# Mutating a minibinder against a DUF3168 domain-containing protein

Target, a DUF3168 domain-containing protein: MTKDKALHAWFSQFLPSYPTSNVPDDAVFPWLTYELITGSWESGEIPLTVNLWYYTESEAMPNAKAQEISDAIGMGGCMVAYDGGAMWIKRGSPWCQNIADESDKNIKRRYLNITVEYLSQN

Starting binder: REDFRRYLEELADEFLAELEELDPDVADEARPNIEALLDFFDANGPDPERFLRFFQKILRRFLEFARENQ

Predicted starting complex, target first:
């Protein structure tokens, strides 16, 4: 399993997950988007742009999912294996930001601050 | 490699003992992560020096959490 597939699989345990540029036209709320910031793949910690997208009147539902993901990462981070290495997934700071949609109050967006660090086999 | 693997276990044991004294809840969370890292090392044979640096970063992060919660 490649790095990209392992990361996708890890996020997919929480919600249907897509790269930010590739959300299907027929995607159904709620879903998760993620994007790796491009650069040296092996140069240390790589921040992710991670968002939860809900269509609901409830603030509690997206907050609960953010907490579920926080708990799965844990305070020191968690390890995910892939072919040729491992990735260390960590919570960043601030953990979660509520981003309001100006056009539709039922669109609930949560920006999660997550970083990854890779260990490649040699 | 067997000597290095023993060194990793000794390092982990000393580290977990320190965490346990600082904050047992942090130690309880760190233990499965450390076990998973050692299992990864055994199964995949990564470069020892790179693995050690990575391992120590993870240990340090748990120590930082334990110390910040004091």
């Amino acid at each position: 399993m490649t790095k990209d597939k392992a990361l996708h699989a890890w996020f997919s345990q929480f919600l249907p997950s897509y790269p930010t540029s590739n959300v299907p036209d027929d995607a159904v709320f709620p879903w998760l988007t993620y994007e790796l910031i491009t650069g040296s793949w092996e140069s240390g910690e790589i921040p992710l742009t991670v968002n939860l997208w809900y269509y609901t009147e409830s603030e509690a539902m997206p907050n609960a999912k953010a907490q579920e993901i926080s708990d799965a990462i844990g305070m020191g981070g968690c390890m995910v294996a892939y072919d040729g290495g491992a990735m260390w997934i960590k919570r960043g700071s601030p953990w979660c930001q509520n981003i309001a949609d100006e056009s539709d109050k039922n669109i609930k967006r949560r920006y999660l601050n997550i970083t990854v660090e890779y260990l490649s086999q040699n | 490699r067997e000597d290095f693997r023993r060194y990793l276990e000794e390092l982990a044991d000393e580290f977990l003992a320190e965490l346990e004294e600082l904050d047992p809840d942090v130690a309880d969370e760190a233990r499965p992560n450390i076990e998973a890292l050692l299992d990864f090392f055994d199964a995949n044979g990564p470069d020892p020096e790179r693995f050690l640096r990575f391992f120590q970063k993870i240990l340090r992060r748990f120590l930082e959490f334990a110390r910040e919660n004091q």

All structures and changes in binding here are computed predictions, unconfirmed by measurement.

## 1. Positions 51 and 58

The first mutant has tyrosine in place of Phe51 and valine in place of Ile58, binder residues that touch the target's Leu119 and Trp88, respectively. Modelled in complex, it seems no different as a binder. Both contacts survive these conservative mutations, and the start remains the running best.

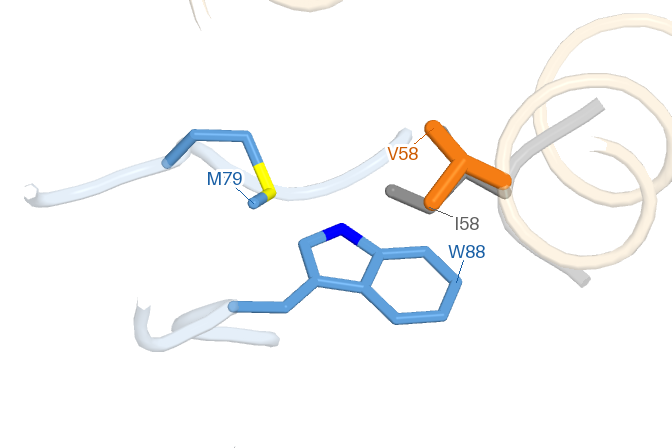
Valine in place of Ile58 near target Met79 and Trp88, with the old side chain gray, the new orange and the target blue. In every panel, a dashed line is a polar contact in that particular model; the text goes by what most predictions agree on, which may be fewer bonds.

## 2. Positions 26 and 51

Phenylalanine goes in place of Val26, which touches the target's Met75, and methionine in place of Phe51, beside its Leu119. The predicted outcome is a loss of affinity. The mutant cannot be placed reliably, so crowding at 26 or the missing ring at 51 are only guesses.

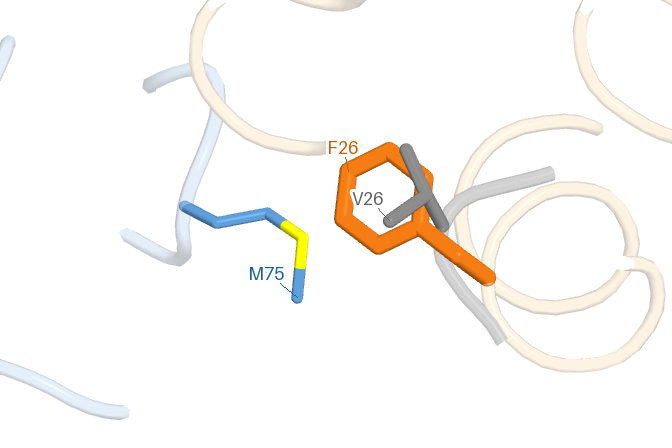
Phenylalanine in place of Val26 near target Met75, overlaid on the earlier design's pose.

## 3. Positions 40 and 62

Here methionine stands in place of Phe40, which lies against target Gly85, Ala86 and Leu119, and glutamate in place of Phe62, over target Gly76. This seems to hurt predicted binding. The pose is uncertain, though a carboxylate might sit poorly against glycine's exposed backbone.

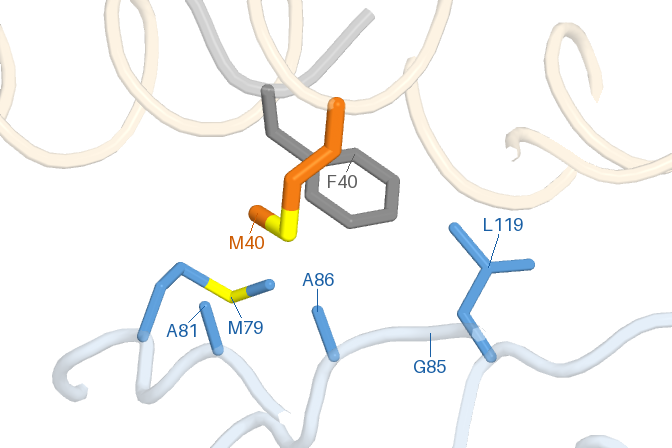
Methionine in place of Phe40, with target Met79, Ala81, Gly85, Ala86 and Leu119.

## 4. Positions 33, 40 and 44

We have leucine in place of both Asn33, which grazes target residues 77–79, and Phe40, with histidine in place of Asn44, whose backbone hydrogen-bonds to target Gln121. The modelled mutant binds about as well as the running best. With no trustworthy pose, that is weak evidence of tolerance, and nothing is kept.

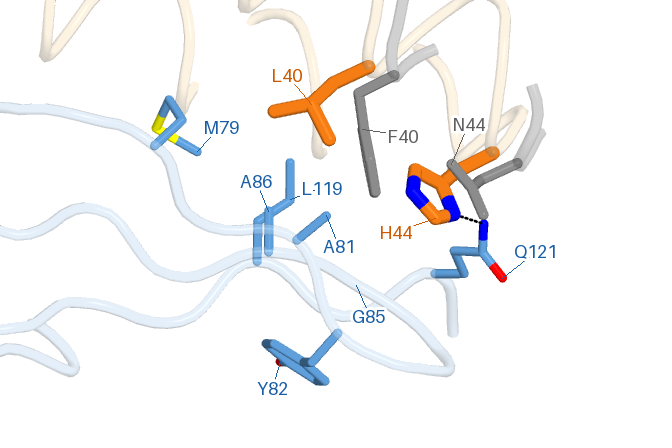
Leucine in place of Phe40 and histidine in place of Asn44, near target Gly85, Ala86, Leu119 and Gln121.

## 5. Positions 40 and 54

Methionine in place of Phe40 returns, with tyrosine in place of Phe54, which contacts the target's Met79, Trp88, Glu117 and Leu119. The prediction is lower affinity. No dependable pose emerges. Burying a hydroxyl could be costly, but Met40 has already appeared in a predicted loss.

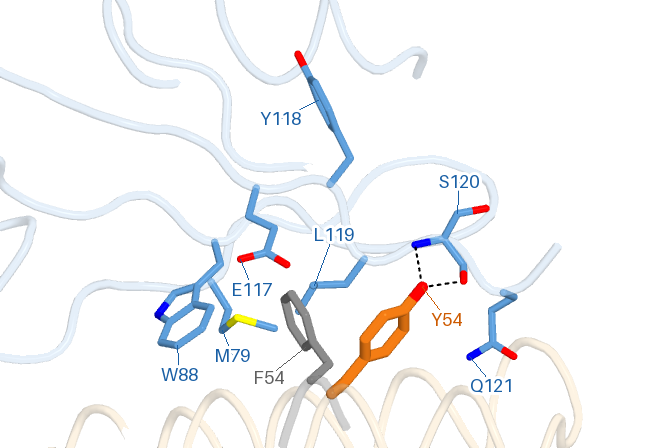
Tyrosine in place of Phe54, with target Met79, Trp88, Glu117 and Leu119.

## 6. Positions 29, 57 and 61

This mutant has leucine in place of Glu29 and Arg61, and asparagine in place of Lys57. On the target, these residues respectively hydrogen-bond to Met75's backbone, lie against Gly76, Trp88 and Lys90, and form a salt bridge with Glu117. Computed binding appears to suffer. The placement is unreliable, but removing several polar links at once is a plausible cause.

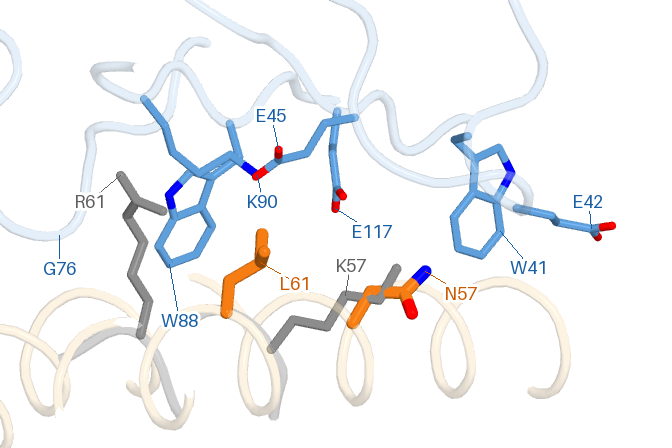
Leucine in place of Arg61 and asparagine in place of Lys57, near target Trp88, Lys90 and Glu117.

## 7. Positions 44, 61 and 65

Next come aspartate in place of Asn44, beside target Gln121; threonine in place of Arg61, near the like charge of target Lys90; and isoleucine in place of Phe65, over target Met75 and Gly76. In the model, binding looks unchanged. Thr61 keeps only Trp88, Ile65 only Met75, and Asp44 loses the hydrogen bond. Relieved repulsion may offset the lost contacts.

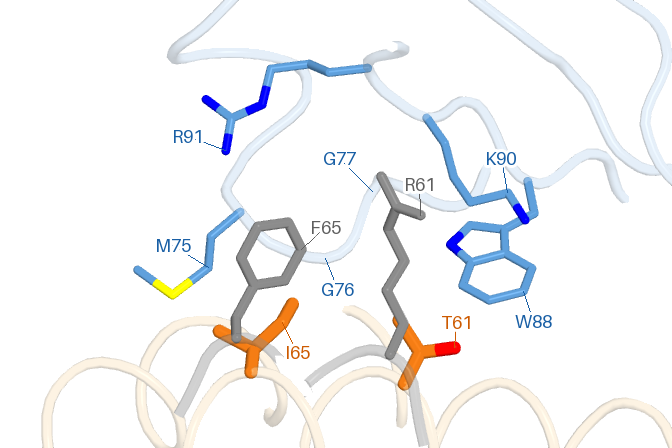
Threonine in place of Arg61 and isoleucine in place of Phe65, near target Met75, Gly76, Trp88 and Lys90.

## 8. Positions 62 and 65

Histidine in place of Phe62 and valine in place of Phe65 alter two residues touching the target's Gly76. No real change in affinity is predicted. His62 still covers Gly76 and Val65 reaches Met75, suggesting neither site needs phenylalanine. The start is still the running best.

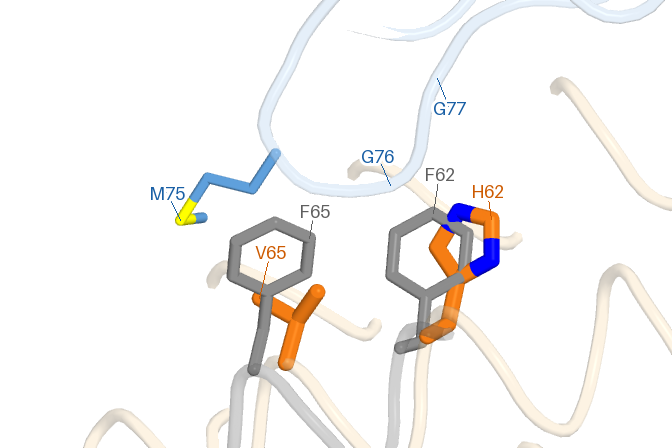
Histidine in place of Phe62 and valine in place of Phe65, with target Met75, Gly76 and Gly77.

## 9. Positions 25, 36 and 40

Arginine in place of Asp25 and valine in place of Ala36, neither previously in steady contact, accompany valine in place of Phe40, which covers target Gly85, Ala86 and Leu119. Predicted binding improves greatly, giving a new running best.

Val36 meets the target's Met79, Val40 trades Leu119 for Ala81, and Arg25 merely brushes Met75. The binder's Asn33 now packs against target Cys78 and Met79 and hydrogen-bonds to the latter's backbone. Two compact valines may seat the second helix better on this strand, though no mutation is isolated.

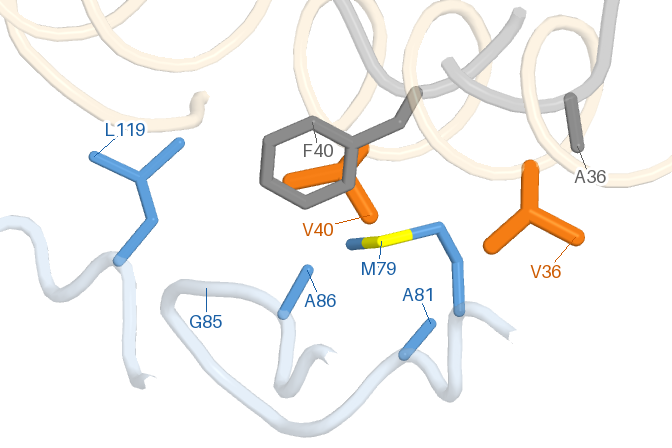
Valine in place of Phe40 and Ala36, with target Met79, Ala81, Gly85, Ala86 and Leu119.

## 10. Positions 61 and 65

Threonine in place of Arg61 and valine in place of Phe65 shorten residues that both touch target Gly76. The modelled mutant is seemingly a stronger binder and becomes the running best. Thr61 retains target Trp88, Val65 retains Met75, and the binder's Lys57 gains packing against Glu117. Both mutations appeared in neutral mutants earlier, so the benefit may depend on their pairing or on the changed second helix.

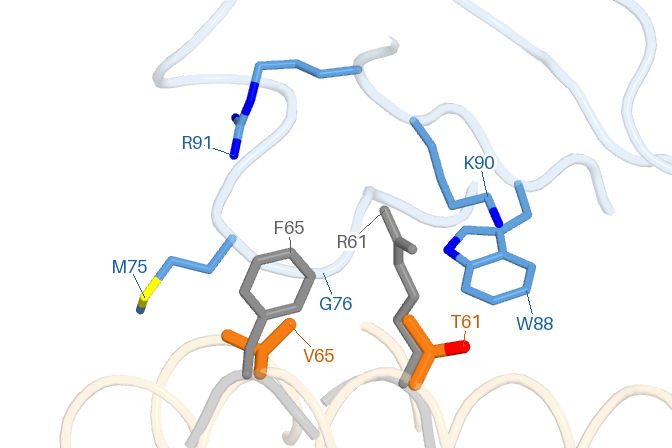
Threonine in place of Arg61 and valine in place of Phe65, near target Met75, Gly76 and Trp88.

## 11. Positions 2, 44 and 62

We try arginine in place of Glu2, which has no steady contact, aspartate in place of Asn44, bonded to target Gln121, and histidine in place of Phe62, on target Gly76. The predicted outcome is a gain of affinity, and all three are kept. The contacts do not explain it: Arg2 adds none, Asp44 only grazes Gln121, and His62 stays on Gly76.

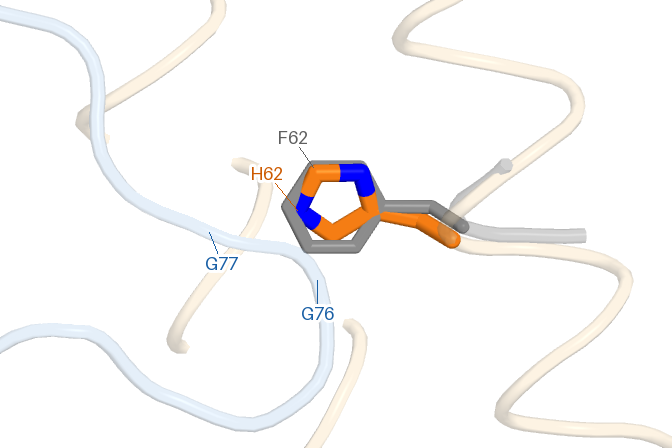
Histidine in place of Phe62, with target Gly76 and Gly77.

## 12. Positions 58 and 59

Valine in place of Ile58, which touches target Met79 and Trp88, is paired with tyrosine in place of Leu59, which has no steady partner. The pair seems neutral in the prediction and is not kept. Val58 holds both contacts and Tyr59 makes none.

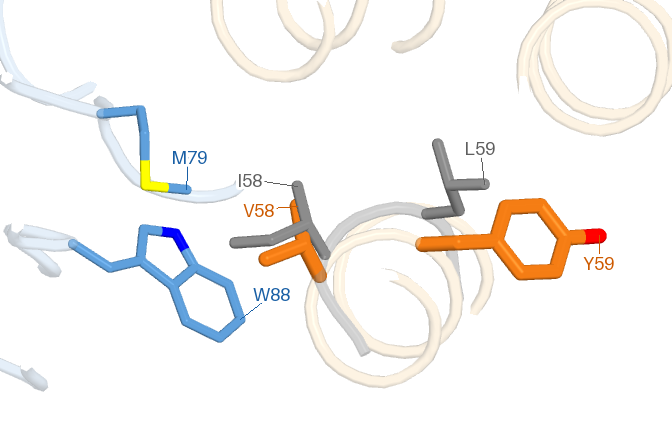
Valine in place of Ile58 and tyrosine in place of Leu59, with target Met79 and Trp88.

## 13. Positions 25, 29 and 46

This mutant has histidine in place of Arg25, which skims target Met75; methionine in place of Glu29, hydrogen-bonded to the Met75 and Gly76 backbone; and serine in place of Pro46, against target Leu119 and Ser120. As modelled, it is a much weaker binder. Met29 loses both bonds, and His25 and Val26 leave Met75. Ser46 gives up its packing for a hydrogen bond to Gln121. Both ends of the interface probably loosen.

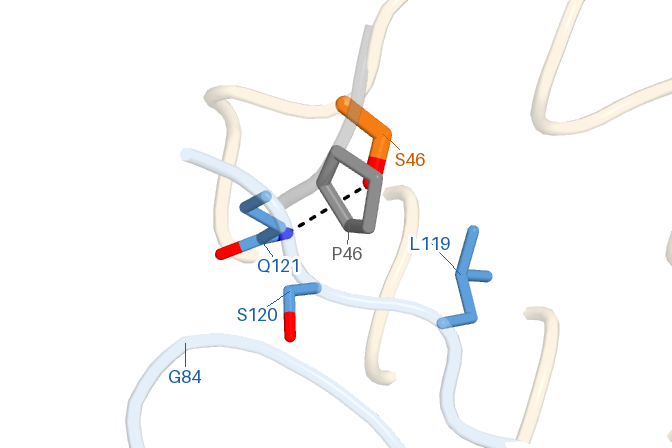
Serine in place of Pro46, with target Leu119, Ser120 and Gln121.

## 14. Positions 37 and 61

Lysine goes in place of Leu37, on target Met79, and valine in place of Thr61, on target Trp88. Predicted affinity falls sharply. Val61 keeps its contact, and Lys37 reaches the backbone of target Leu119 and Ser120, but the binder's Pro46 loses both residues and Arg50 its bond to Ser120. A charge amid hydrophobic packing may be responsible, as may the loss of threonine's hydroxyl.

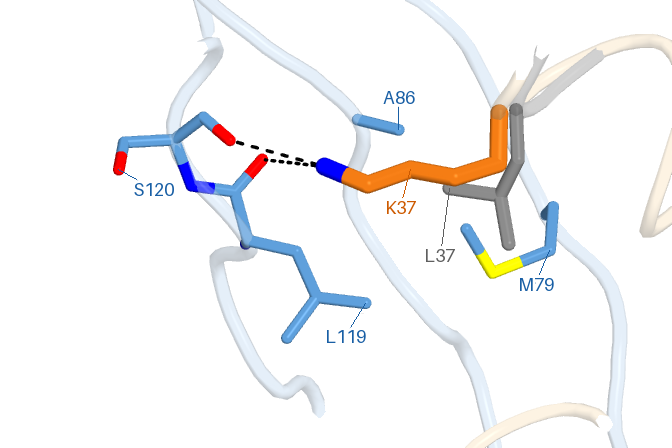
Lysine in place of Leu37, with target Met79, Ala86, Leu119 and Ser120.

## 15. Positions 44 and 54

Asparagine returns in place of Asp44, which grazes target Gln121, with methionine in place of Phe54, the residue spanning target Met79, Trp88, Glu117 and Leu119. The change seems to hurt computed binding. Asn44 stays peripheral, while Met54 loses Met79. Taken with the tyrosine mutant, this suggests a preference for a nonpolar ring.

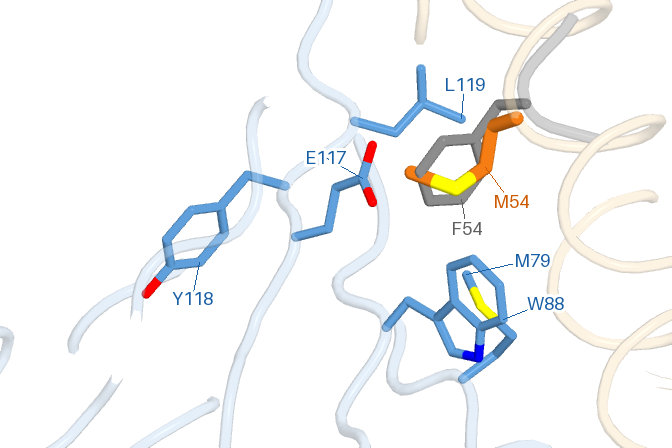
Methionine in place of Phe54, with target Met79, Trp88, Glu117 and Leu119.

## 16. Positions 36 and 61

We put methionine in place of Val36, against target Met79 and Ala81, and isoleucine in place of Thr61, against target Trp88. The modelled mutant binds far more weakly. Yet every contact survives and Met36 adds target Val80, so contacts offer no explanation. Extra bulk is one possibility; also, leucine, valine and isoleucine at 61 have each accompanied predicted losses.

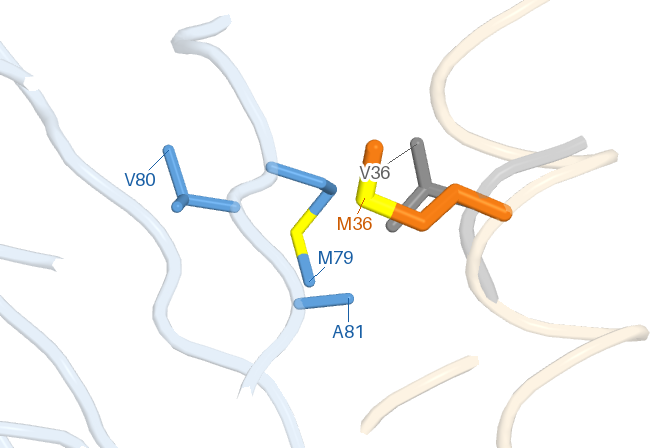
Methionine in place of Val36, with target Met79, Val80 and Ala81.

## 17. Positions 40, 57 and 62

Here we have histidine in place of Val40, on target Gly85; phenylalanine in place of Lys57, paired with target Glu117; and leucine in place of His62, on target Gly76. A large loss of affinity is predicted. There is no credible pose, but phenylalanine cannot form the salt bridge, and histidine may be too bulky at 40.

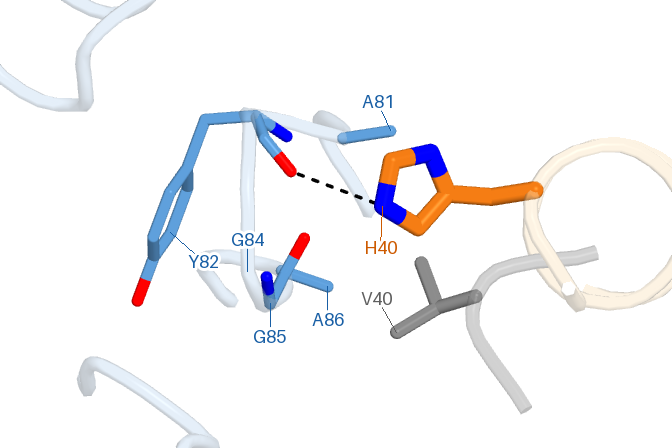
Histidine in place of Val40, with target Ala81, Gly84, Gly85 and Ala86.

## 18. Positions 14 and 58

Arginine in place of Glu14, which has no steady contact, joins valine in place of Ile58, on target Met79 and Trp88. This seems to help predicted binding, and both are kept. Val58 holds the same partners and Arg14 finds none. Since Val58 appeared in two neutral mutants, Arg14 may act indirectly, but the contacts cannot tell us.

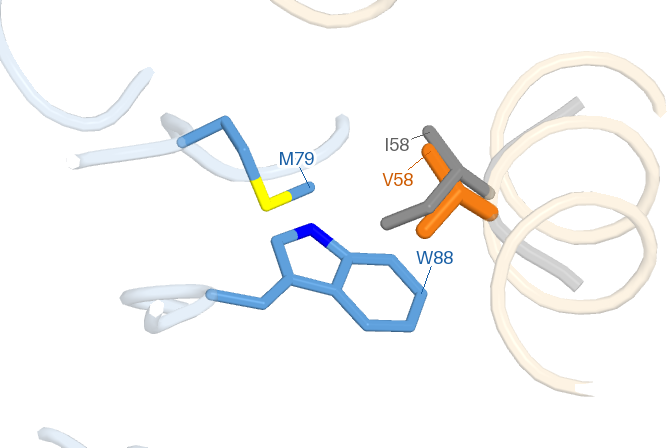
Valine in place of Ile58, with target Met79 and Trp88.

## What this target wants

The best design overall is mutant 18, which has a confidently modelled interface and is predicted to bind far better than the start.

Final binder: RRDFRRYLEELADRFLAELEELDPRVADEARPNIEVLLDVFDADGPDPERFLRFFQKVLRTHLEVARENQ

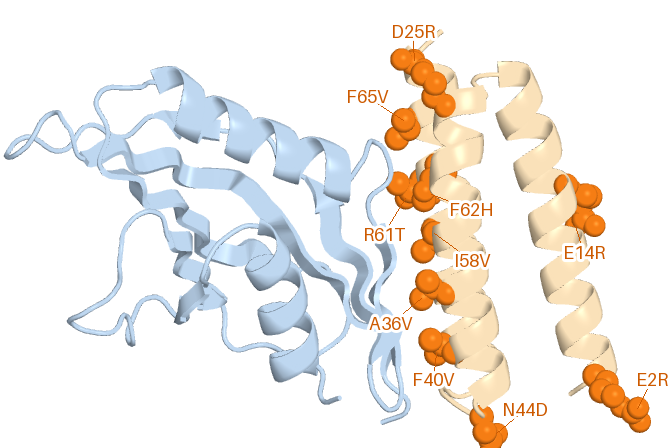
The final complex, with the target pale blue, the binder pale orange and side chains that differ from the start as orange spheres.

The predictions favor a hydrophobic center over the target's Met79, Trp88 and Leu119, supplied by the binder's Leu37, Phe51, Phe54 and Val58, with compact valines at 36 and 40 beside target Ala81. Small, polar Thr61 suits the edge of Trp88. Binder Val26 and Val65 cover target Met75, and His62 lies over Gly76.

Around this center they favor polar anchors: binder Glu29 and Asn33 bonding to the target backbone between Met75 and Met79, Lys57 pairing with Glu117, and Arg50 bonding to backbone from Ser120 to Asn122, next to Pro46's packing.

They argue against hydrophobic replacements at 29, 57 or 61, a charge at 37, larger side chains at 36 or 40, and replacing Phe54. Because the mutations always came in groups, each of these preferences is an inference.